# Reshaping a nanobody against a PTS sugar transporter

Our starting design is a 121-residue nanobody, modelled with its CDR3 loop running alongside an exposed strand of the target. That target is a PTS sugar transporter from Actinomycetes, possibly just one domain of it. Structures and binding effects alike come from computer predictions, and nothing here has been measured.

Target: MSTADAIISGLGGAANIVEIEACITRLRTEVKDGSLVDEAALKAAGAHGVLRSGSVVQVVVGPVADTLAEDIEDLL

Starting nanobody: EVQLVESGGGLVQAGGSLRLSCAASGRTDGILGMGWFRQAPGKERTFVARISWKTGATYYADSVKGRFTISRDNAKNTVYLQMNSLKPEDTAIYYCAALYKISTGRIRLYWGQGTQVTVSS

Folding the sequences together gives this model.
Amino acid sequence: MSTADAIISGLGGAANIVEIEACITRLRTEVKDGSLVDEAALKAAGAHGVLRSGSVVQVVVGPVADTLAEDIEDLL
Amino acid sequence: EVQLVESGGGLVQAGGSLRLSCAASGRTDGILGMGWFRQAPGKERTFVARISWKTGATYYADSVKGRFTISRDNAKNTVYLQMNSLKPEDTAIYYCAALYKISTGRIRLYWGQGTQVTVSS
Repeated sequence: MSTADAIISGLGGAANIVEIEACITRLRTEVKDGSLVDEAALKAAGAHGVLRSGSVVQVVVGPVADTLAEDIEDLL
Repeated sequence: EVQLVESGGGLVQAGGSLRLSCAASGRTDGILGMGWFRQAPGKERTFVARISWKTGATYYADSVKGRFTISRDNAKNTVYLQMNSLKPEDTAIYYCAALYKISTGRIRLYWGQGTQVTVSS
């Protein structure tokens, strides 16, 4: 399972994802249902932090954010 | 905005066939691909099939390989799901989804309202 696969799963799967944007060191994501987001799984996938505000979930991944966003794009 | 409208659902006996359609409208220039998910009663929404808008490459869930075929009509911004050899386990609401590239590094998923498929034994 790739890092991108693990992040999609930790966000609640593709069906839970509304939008993903790479912001330098973060993936800024919008999800349908925040209760499906598994913060522990995201940290296990390599996230340094997870910031949640309603349906917006920011996953701090470091300088690989742009690469991860492209990888996720290819898997969706 | 992109709007997706599904059609073609219905009631069919096991072993039968149905063809679903999903038409995309609005700002369709950024669509990277389209696909189908399904949700059975009391279950999570799961992937069924997708097709790349650029390359035409297709991908299927293992449970539908060999029975379902996804195809597209680029002139109409429409994707189709031909469902053959239907089983009661295929009973679900089928949702169309579109992957849209807003800009480099920024993508969005759009969803239709769903169409009911019921397969009786």

Numbering runs sequentially along each chain and follows no antibody scheme. The backbone of binder residues Gly105, Ile107 and Leu109 hydrogen-bonds to target Ala22, Ile20 and Val18, much as one strand pairs with another. In between, binder Arg106 and Arg108 face the strand's glutamates. Binder Leu32, Arg50, Leu99 and Lys101 meet the end of the target chain, from Glu73 to Leu76, while framework residues Phe37, Arg45 and Trp111 lie against target Ala15.

Every substitution is in the binder. Each variant is built on, and compared with, the best design so far, which we call the current lead.

## 1. R106W

Arg106 in CDR3 lies against target Glu19 and Glu21 and forms salt bridges with both. Tryptophan in its place is predicted to weaken binding severely, and the model can no longer place the nanobody reliably. A rigid, neutral ring probably makes a poor substitute for a flexible cation between two carboxylates.

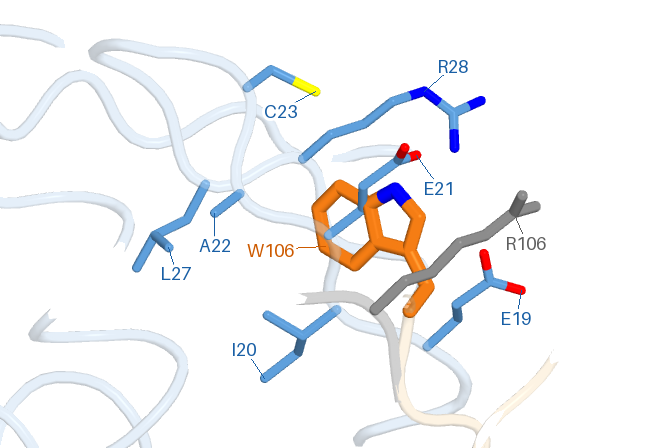
R106W is laid onto the earlier design's pose near target Glu19 and Glu21, with the old side chain gray, the new one orange and target residues blue. Dashes in these pictures mark polar contacts in a single prediction; some don't hold up in repeat predictions, and the text doesn't count them.

## 2. R106Y

The same arginine, bridging target Glu19 and Glu21, now becomes tyrosine. Predicted affinity decreases sharply, again with no trustworthy binding arrangement. Tyrosine's hydroxyl can donate a hydrogen bond, but that apparently does not make up for the missing charge.

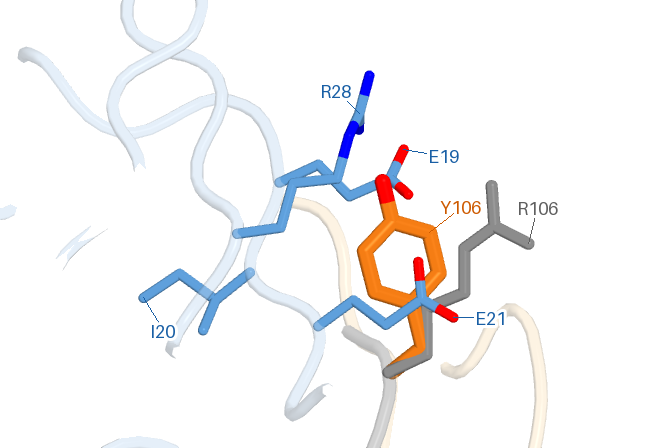
R106Y is laid onto the earlier design's pose beside target Glu19, Glu21 and Arg28.

## 3. L99Y

Leu99, near the start of CDR3, makes a nonpolar contact with target Leu76. Changing it to tyrosine is predicted to be highly damaging. The pose is too uncertain for us to read contacts, though a larger, partly polar ring may fit badly where two leucines met.

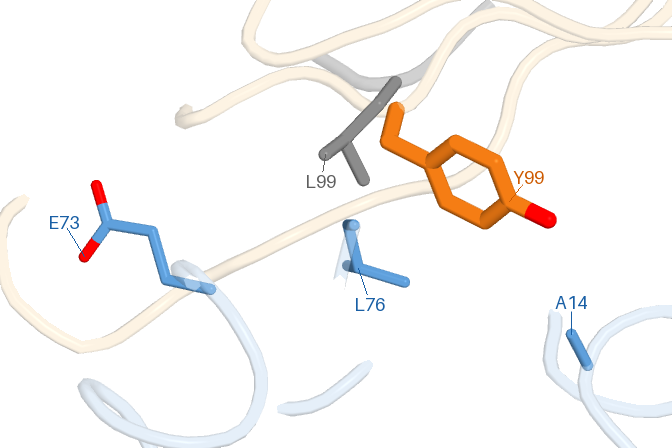
L99Y is shown with target Ala14, Glu73 and Leu76.

## 4. L32I, R50N and R106G

Here all three CDRs change. Leu32 touches target Glu73, Arg50 hydrogen-bonds to the backbone of target Leu75 and touches Leu76, and Arg106 pairs with the strand's glutamates. The combination is predicted to destabilize the complex greatly, and no dependable pose emerges. Removing two positive charges from an acidic interface is a plausible cause, but we cannot separate the substitutions.

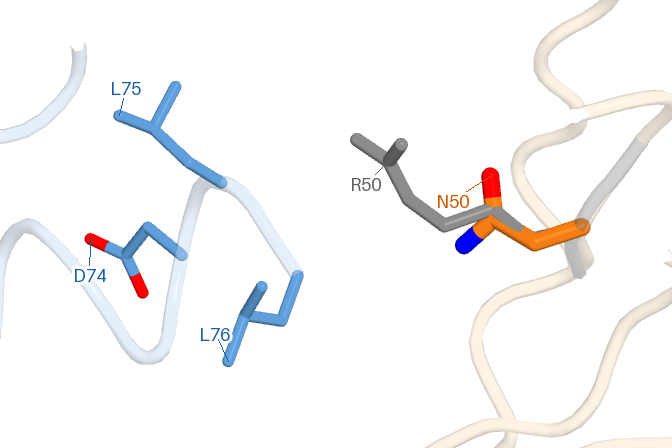
R50N is laid onto the earlier design's pose near target Asp74, Leu75 and Leu76.

## 5. G105N

Gly105 in CDR3 offers only a backbone hydrogen bond to target Ala22. Asparagine here is predicted to strengthen binding, and this variant becomes the current lead. The backbone bond survives, while the new residue rests against target Ala22 and Asp66 and hydrogen-bonds to Asp66. The gain likely comes from adding a polar side chain without upsetting the strand pairing.

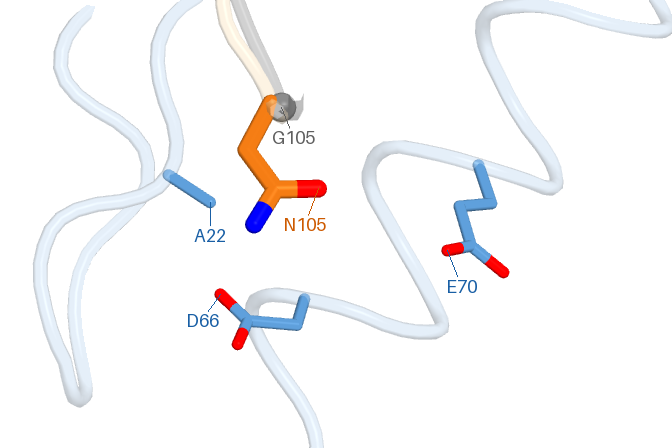
G105N is shown among target Ala22, Asp66 and Glu70.

## 6. R106N

In the current lead, Arg106 touches target Glu19 and Glu21, with a salt bridge to Glu19. With asparagine there, predicted affinity decreases. Asn106 reaches only Glu21, and a new contact between binder Asn105 and target Ala69 does not compensate. Polarity alone seems insufficient at a position that benefits from length and charge.

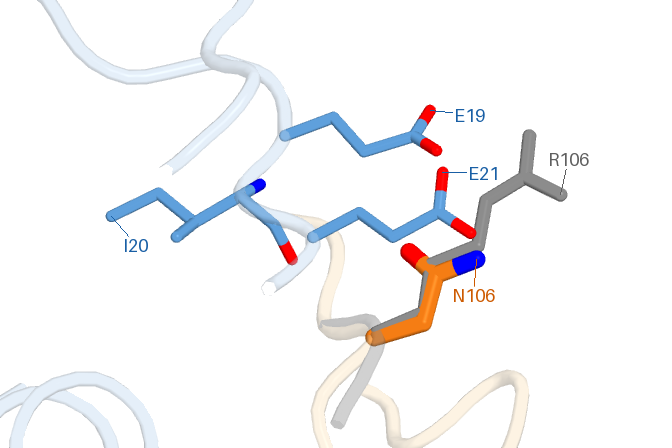
R106N is shown beside target Glu19, Ile20 and Glu21.

## 7. G33T

Gly33 in CDR1 has no consistent contact with the target. Threonine is predicted to be tolerated, with essentially no change, so the lead stands. Thr33 just grazes target Leu76, while binder Phe37, Arg50 and Asn105 stop resting against target Ala15, Leu76 and Asp66, respectively. Any small gain may be offset by those losses.

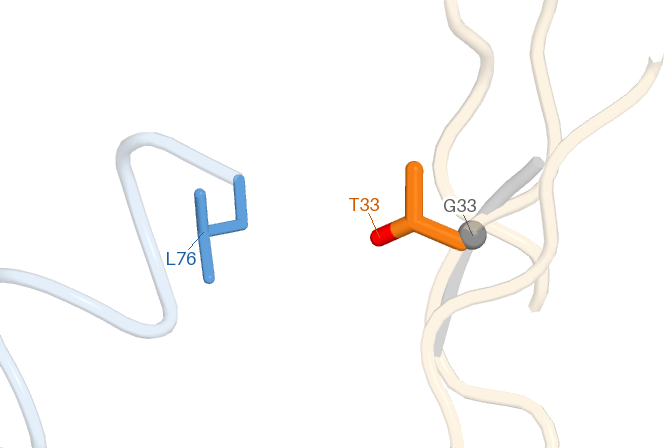
G33T is shown near target Leu76.

## 8. L109K

Leu109 in CDR3 sits against target Ile17 and shares a backbone hydrogen bond with Val18. Lysine is predicted to weaken binding greatly. It keeps the backbone bond, hydrogen-bonds to the backbone of target Ala14 and touches Leu76, but it leaves Ile17. Binder Arg50 also loses its hold on target Leu75 and Leu76, and Lys101 no longer rests against target Glu73. Although the target is acidic, this particular patch is nonpolar and probably accommodates a charge poorly.

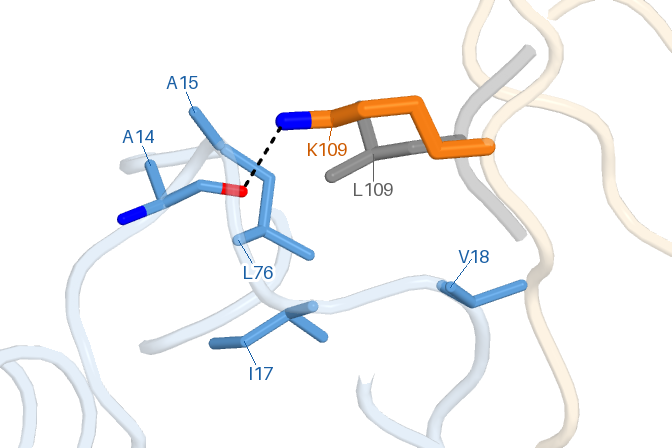
L109K is shown with target Ala14, Ile17, Val18 and Leu76.

## 9. R106K, I107F and L109F

Arg106 faces the target's strand glutamates, Ile107 bonds to the Ile20 backbone and touches Glu73, and Leu109 covers Ile17. Replacing them together is predicted to be very damaging. Lys106 keeps the Glu19 salt bridge, Phe107 adds target Ala69, and Phe109 adds target Ala14 and Leu76. However, binder Asn105 loses Asp66 and Phe37 loses Ala15. Two large neighboring rings may shift the loop, so more local contact need not mean a better fit.

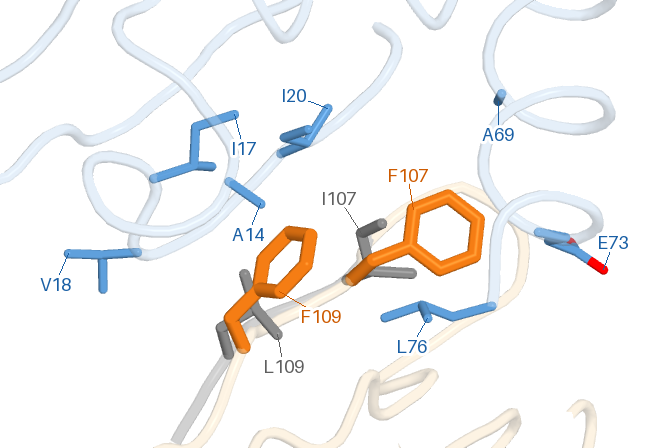
I107F and L109F are shown with target Ile17, Ile20, Ala69, Glu73 and Leu76.

## 10. K101R, R106K and I107F

Lys101 in CDR3 lies against target Glu73 and forms a salt bridge with it; Arg106 meets Glu19 and Glu21, and Ile107 meets Ile20 and Glu73. This trio of substitutions is predicted to destabilize the complex. Arg101 and Lys106 retain the salt bridges, and Phe107 spreads across target Ile20, Ala69, Ile72, Glu73 and Leu76. Yet binder Phe37, Arg50 and Asn105 lose packing elsewhere, as does position 101 itself. The contacts do not single out a culprit.

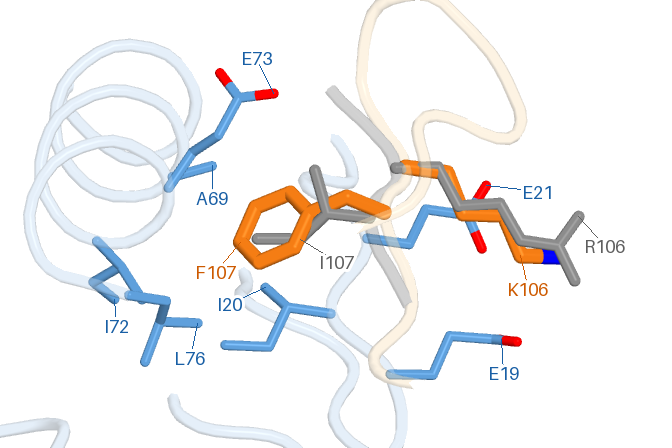
I107F and R106K are shown with target Glu19, Glu21, Ala69, Ile72 and Glu73.

## 11. S52K

Ser52 in CDR2 makes no lasting contact with the target. With lysine in its place, predicted affinity increases, and we carry this substitution forward alongside G105N. Lys52 hydrogen-bonds to the backbone of target Glu73, Asp74 and Leu76. Carbonyl oxygens at the end of a helix lack their usual partners, and a long side chain tipped with a positive charge is likely well suited to cap them.

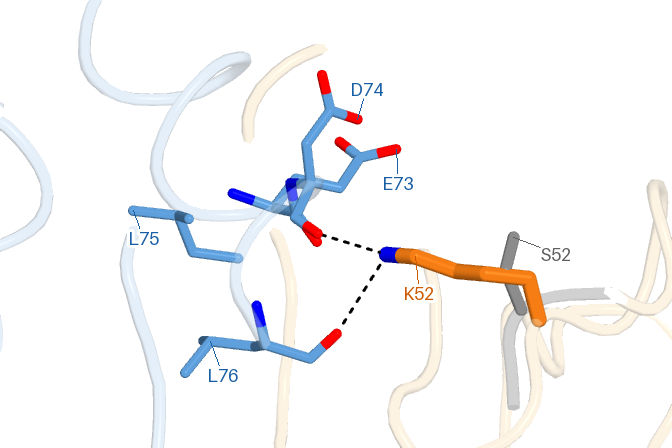
S52K is shown with target residues Glu73 through Leu76.

## 12. G33T, R106K and L109F

Gly33 still has no regular partner, Arg106 bridges target Glu19 and Glu21 in this lead, and Leu109 touches target Ile17. Together, the substitutions are predicted to be advantageous, and all three enter the current lead.

Thr33 now rests against target Leu76 and hydrogen-bonds to its backbone, while Phe109 touches both Ile17 and Leu76. Binder Arg50 gives up its packing against Leu76, and Lys106 stays beside the glutamates without salt bridges. Better enclosure of Leu76 may explain the gain, but no single substitution can take the credit. Each appeared earlier in a variant with no predicted benefit, which suggests that context matters.

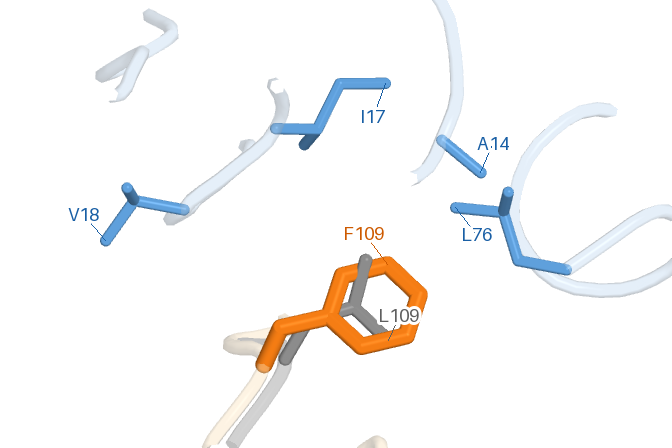
L109F is shown with target Ala14, Ile17, Val18 and Leu76.

## 13. R50E

Arg50 in CDR2 donates a hydrogen bond to the backbone of target Leu75. Reversing its charge with glutamate is predicted to destabilize the complex severely. Glu50 finds no stable partner, and binder Lys52 loses its bond to target Glu73. A carboxylate cannot donate that hydrogen bond and is probably repelled by the acidic end of the target.

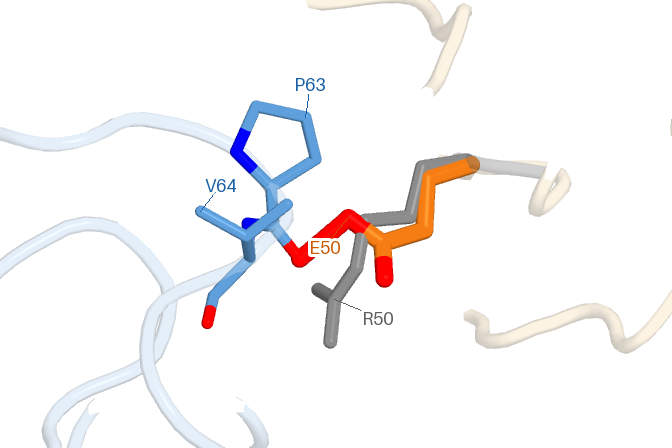
For R50E, the old binder is laid onto the new pose, with target Pro63 and Val64 drawn.

## 14. L32N, K106Y and I107S

Leu32 touches target Glu73, Lys106 lies along Glu19 and Glu21, and Ile107 contacts Ile20 and Glu73. When all three change, predicted affinity decreases steeply. New hydrogen bonds do appear, including Tyr106 to target Glu19 and Arg28 and Ser107 to Glu73, and binder Lys52 forms a salt bridge with Asp74. But Asn32 disengages, position 107 stops packing against Ile20, and binder Thr33 and Phe37 lose Leu76 and Ala15. The polar gains apparently cannot replace the lost packing and charge.

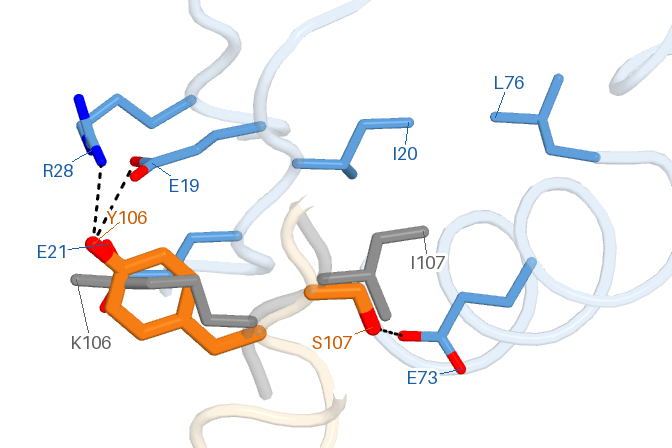
I107S and K106Y are shown with target Glu19, Ile20, Glu21, Arg28 and Glu73.

## 15. L32I, R108S and F109I

Arg108 in CDR3 touches target Val18 and Glu19 and forms salt bridges with Glu19 and Glu30. Leu32 meets Glu73, and Phe109 meets Ile17 and Leu76. These substitutions are predicted to weaken binding drastically. Both isoleucines keep their predecessors' partners, but Ser108 manages only a hydrogen bond to Glu19, and binder Thr33 and Phe37 again lose contact. The missing salt bridges are a likely contributor, though this variant does not isolate them.

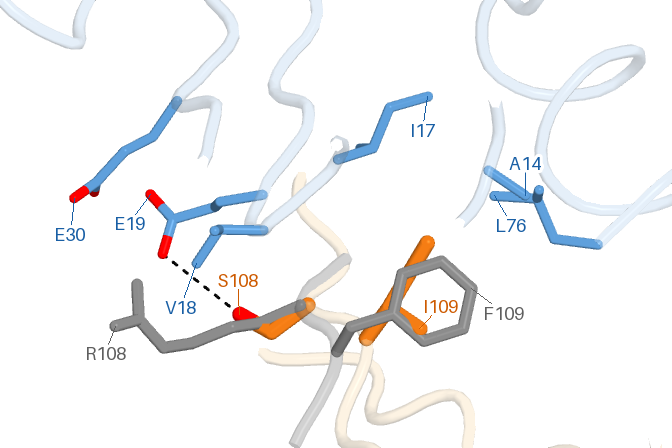
F109I and R108S are shown with target Ile17, Glu19, Glu30 and Leu76.

## 16. L32N, I107T and F109Y

Leu32 and Ile107 both lean on target Glu73, Ile107 also touches Ile20, and Phe109 spans Ile17 and Leu76. Making all three more polar is predicted to be strongly damaging. Asn32 drops out of contact and Thr107 keeps only its backbone bond, although Tyr109 adds Ile20. Binder Arg50 and Lys52 gain bonds to target Asp74, Phe37 trades Ala15 for Leu76, and Thr33 loses Leu76. Thinner nonpolar packing may be letting the interface slip.

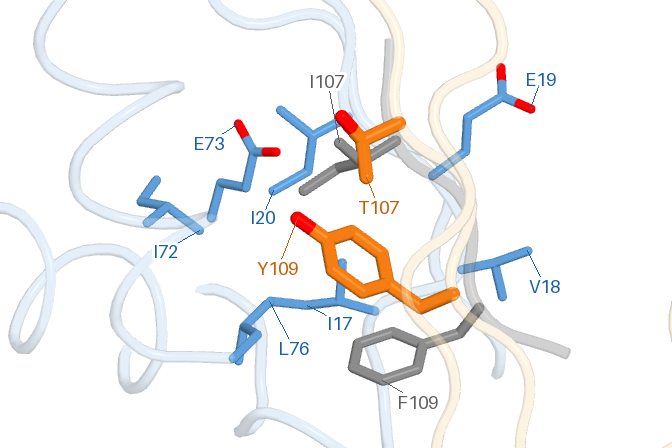
F109Y and I107T are shown with target Ile17, Ile20, Glu73 and Leu76.

## 17. I102L, N105H and I107F

Within CDR3, Ile102 has no regular target contact, Asn105 now makes only its backbone bond to target Ala22, and Ile107 touches Ile20 and Glu73. The combination is predicted to be tolerated, with no clear gain, so we keep the lead. Leu102 brushes target Glu19, His105 touches Asp66 and hydrogen-bonds to Glu70, and Phe107 adds Ala69 and Ile72. Binder Lys106 loses Glu19. The contacts do not show why these additions bring no net benefit.

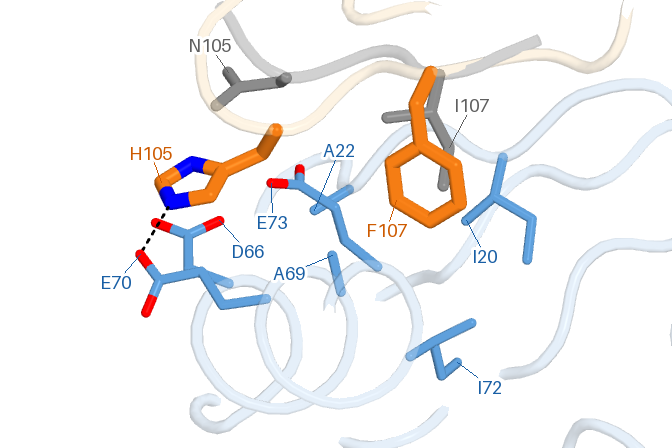
I107F and N105H are shown with target Ile20, Asp66, Ala69, Glu70 and Ile72.

## 18. I107H

Ile107, lying against target Ile20 and Glu73, now changes on its own. Histidine is predicted to destabilize the complex substantially. It keeps the backbone bond and the Glu73 contact but no longer packs against Ile20. Binder Lys101 loses its salt bridge, and Leu99 and Phe37 lose Leu76 and Ala15. Since phenylalanine can be accommodated here, the ring's polarity is a likelier problem than its size.

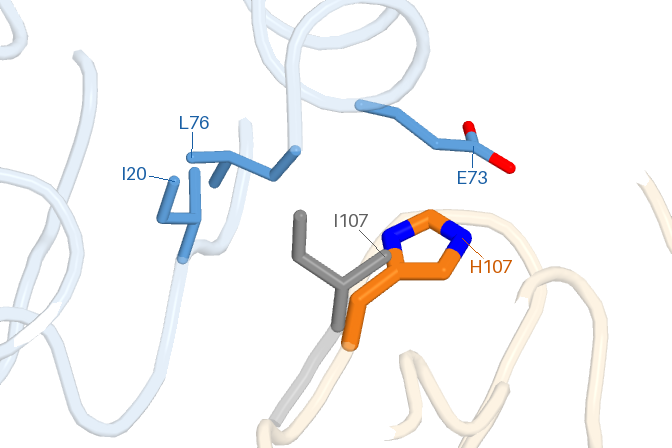
I107H is shown with target Ile20, Glu73 and Leu76.

## 19. R108L

Arg108 rests against target Val18 and Glu19 and pairs its charge with Glu19 and Glu30. With leucine there, predicted affinity decreases dramatically, and the model cannot settle on a reliable pose. A nonpolar side chain cannot form those salt bridges, so this single substitution suggests that they are an important anchor.

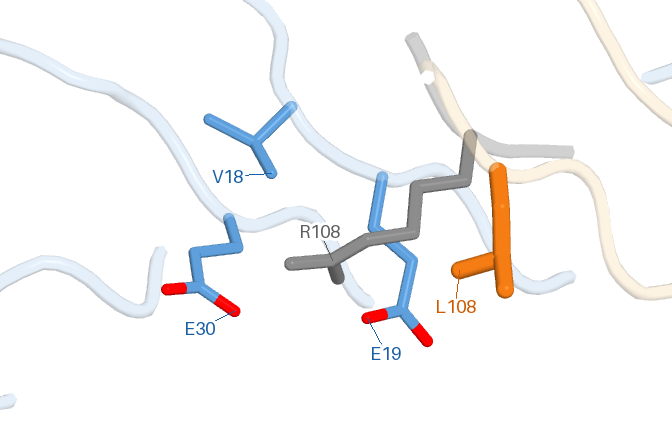
R108L is shown with target Val18, Glu19 and Glu30.

## What the predictions favor

The best design overall is variant 12, carrying G33T, S52K, G105N, R106K and L109F. Its interface is modelled with confidence, and it is predicted to bind far more strongly than the starting nanobody.

Final nanobody: EVQLVESGGGLVQAGGSLRLSCAASGRTDGILTMGWFRQAPGKERTFVARIKWKTGATYYADSVKGRFTISRDNAKNTVYLQMNSLKPEDTAIYYCAALYKISTNKIRFYWGQGTQVTVSS

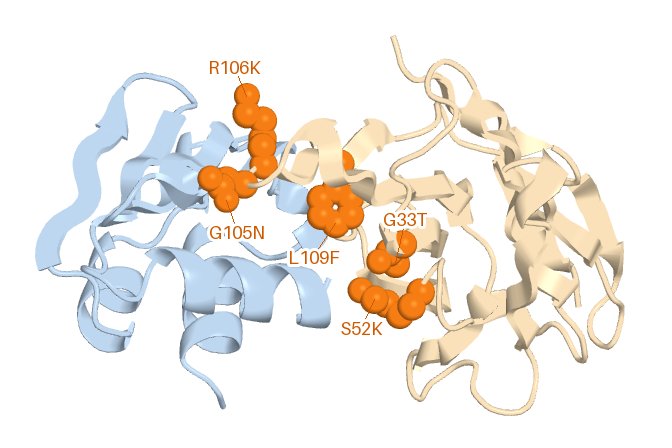
The whole final complex is shown with the target pale blue, the binder pale orange and the side chains that differ from the start as orange spheres.

The predictions favor a CDR3 that pairs its backbone with target Ala22, Ile20 and Val18, with side chains that alternate in character. Binder positions 106 and 108 face glutamates and suit long, positive residues: arginine or lysine at 106, and arginine at 108. Positions 107 and 109 face the nonpolar surface around target Ile17, Ile20 and Leu76, and suit isoleucine at 107 and leucine or phenylalanine at 109. Position 105 benefits from asparagine, although its bond to target Asp66 does not persist in the final model.

At the end of the target chain, the models favor binder Arg50 and Lys52 as donors to the backbone, with Lys101 paired to target Glu73. Binder Leu32 lies against Glu73, and Thr33 and Leu99 against Leu76, though the evidence for keeping Leu32 and Thr33 comes from combined substitutions.

The changes to avoid, by these predictions, are neutral residues at 106 or 108, a negative charge at 50, tyrosine at 99, polar residues at 107 and lysine at 109. Phenylalanines at both 107 and 109 are predicted to be damaging in one setting and tolerated in another, so extra bulk is best judged by whether the rest of the interface stays in place.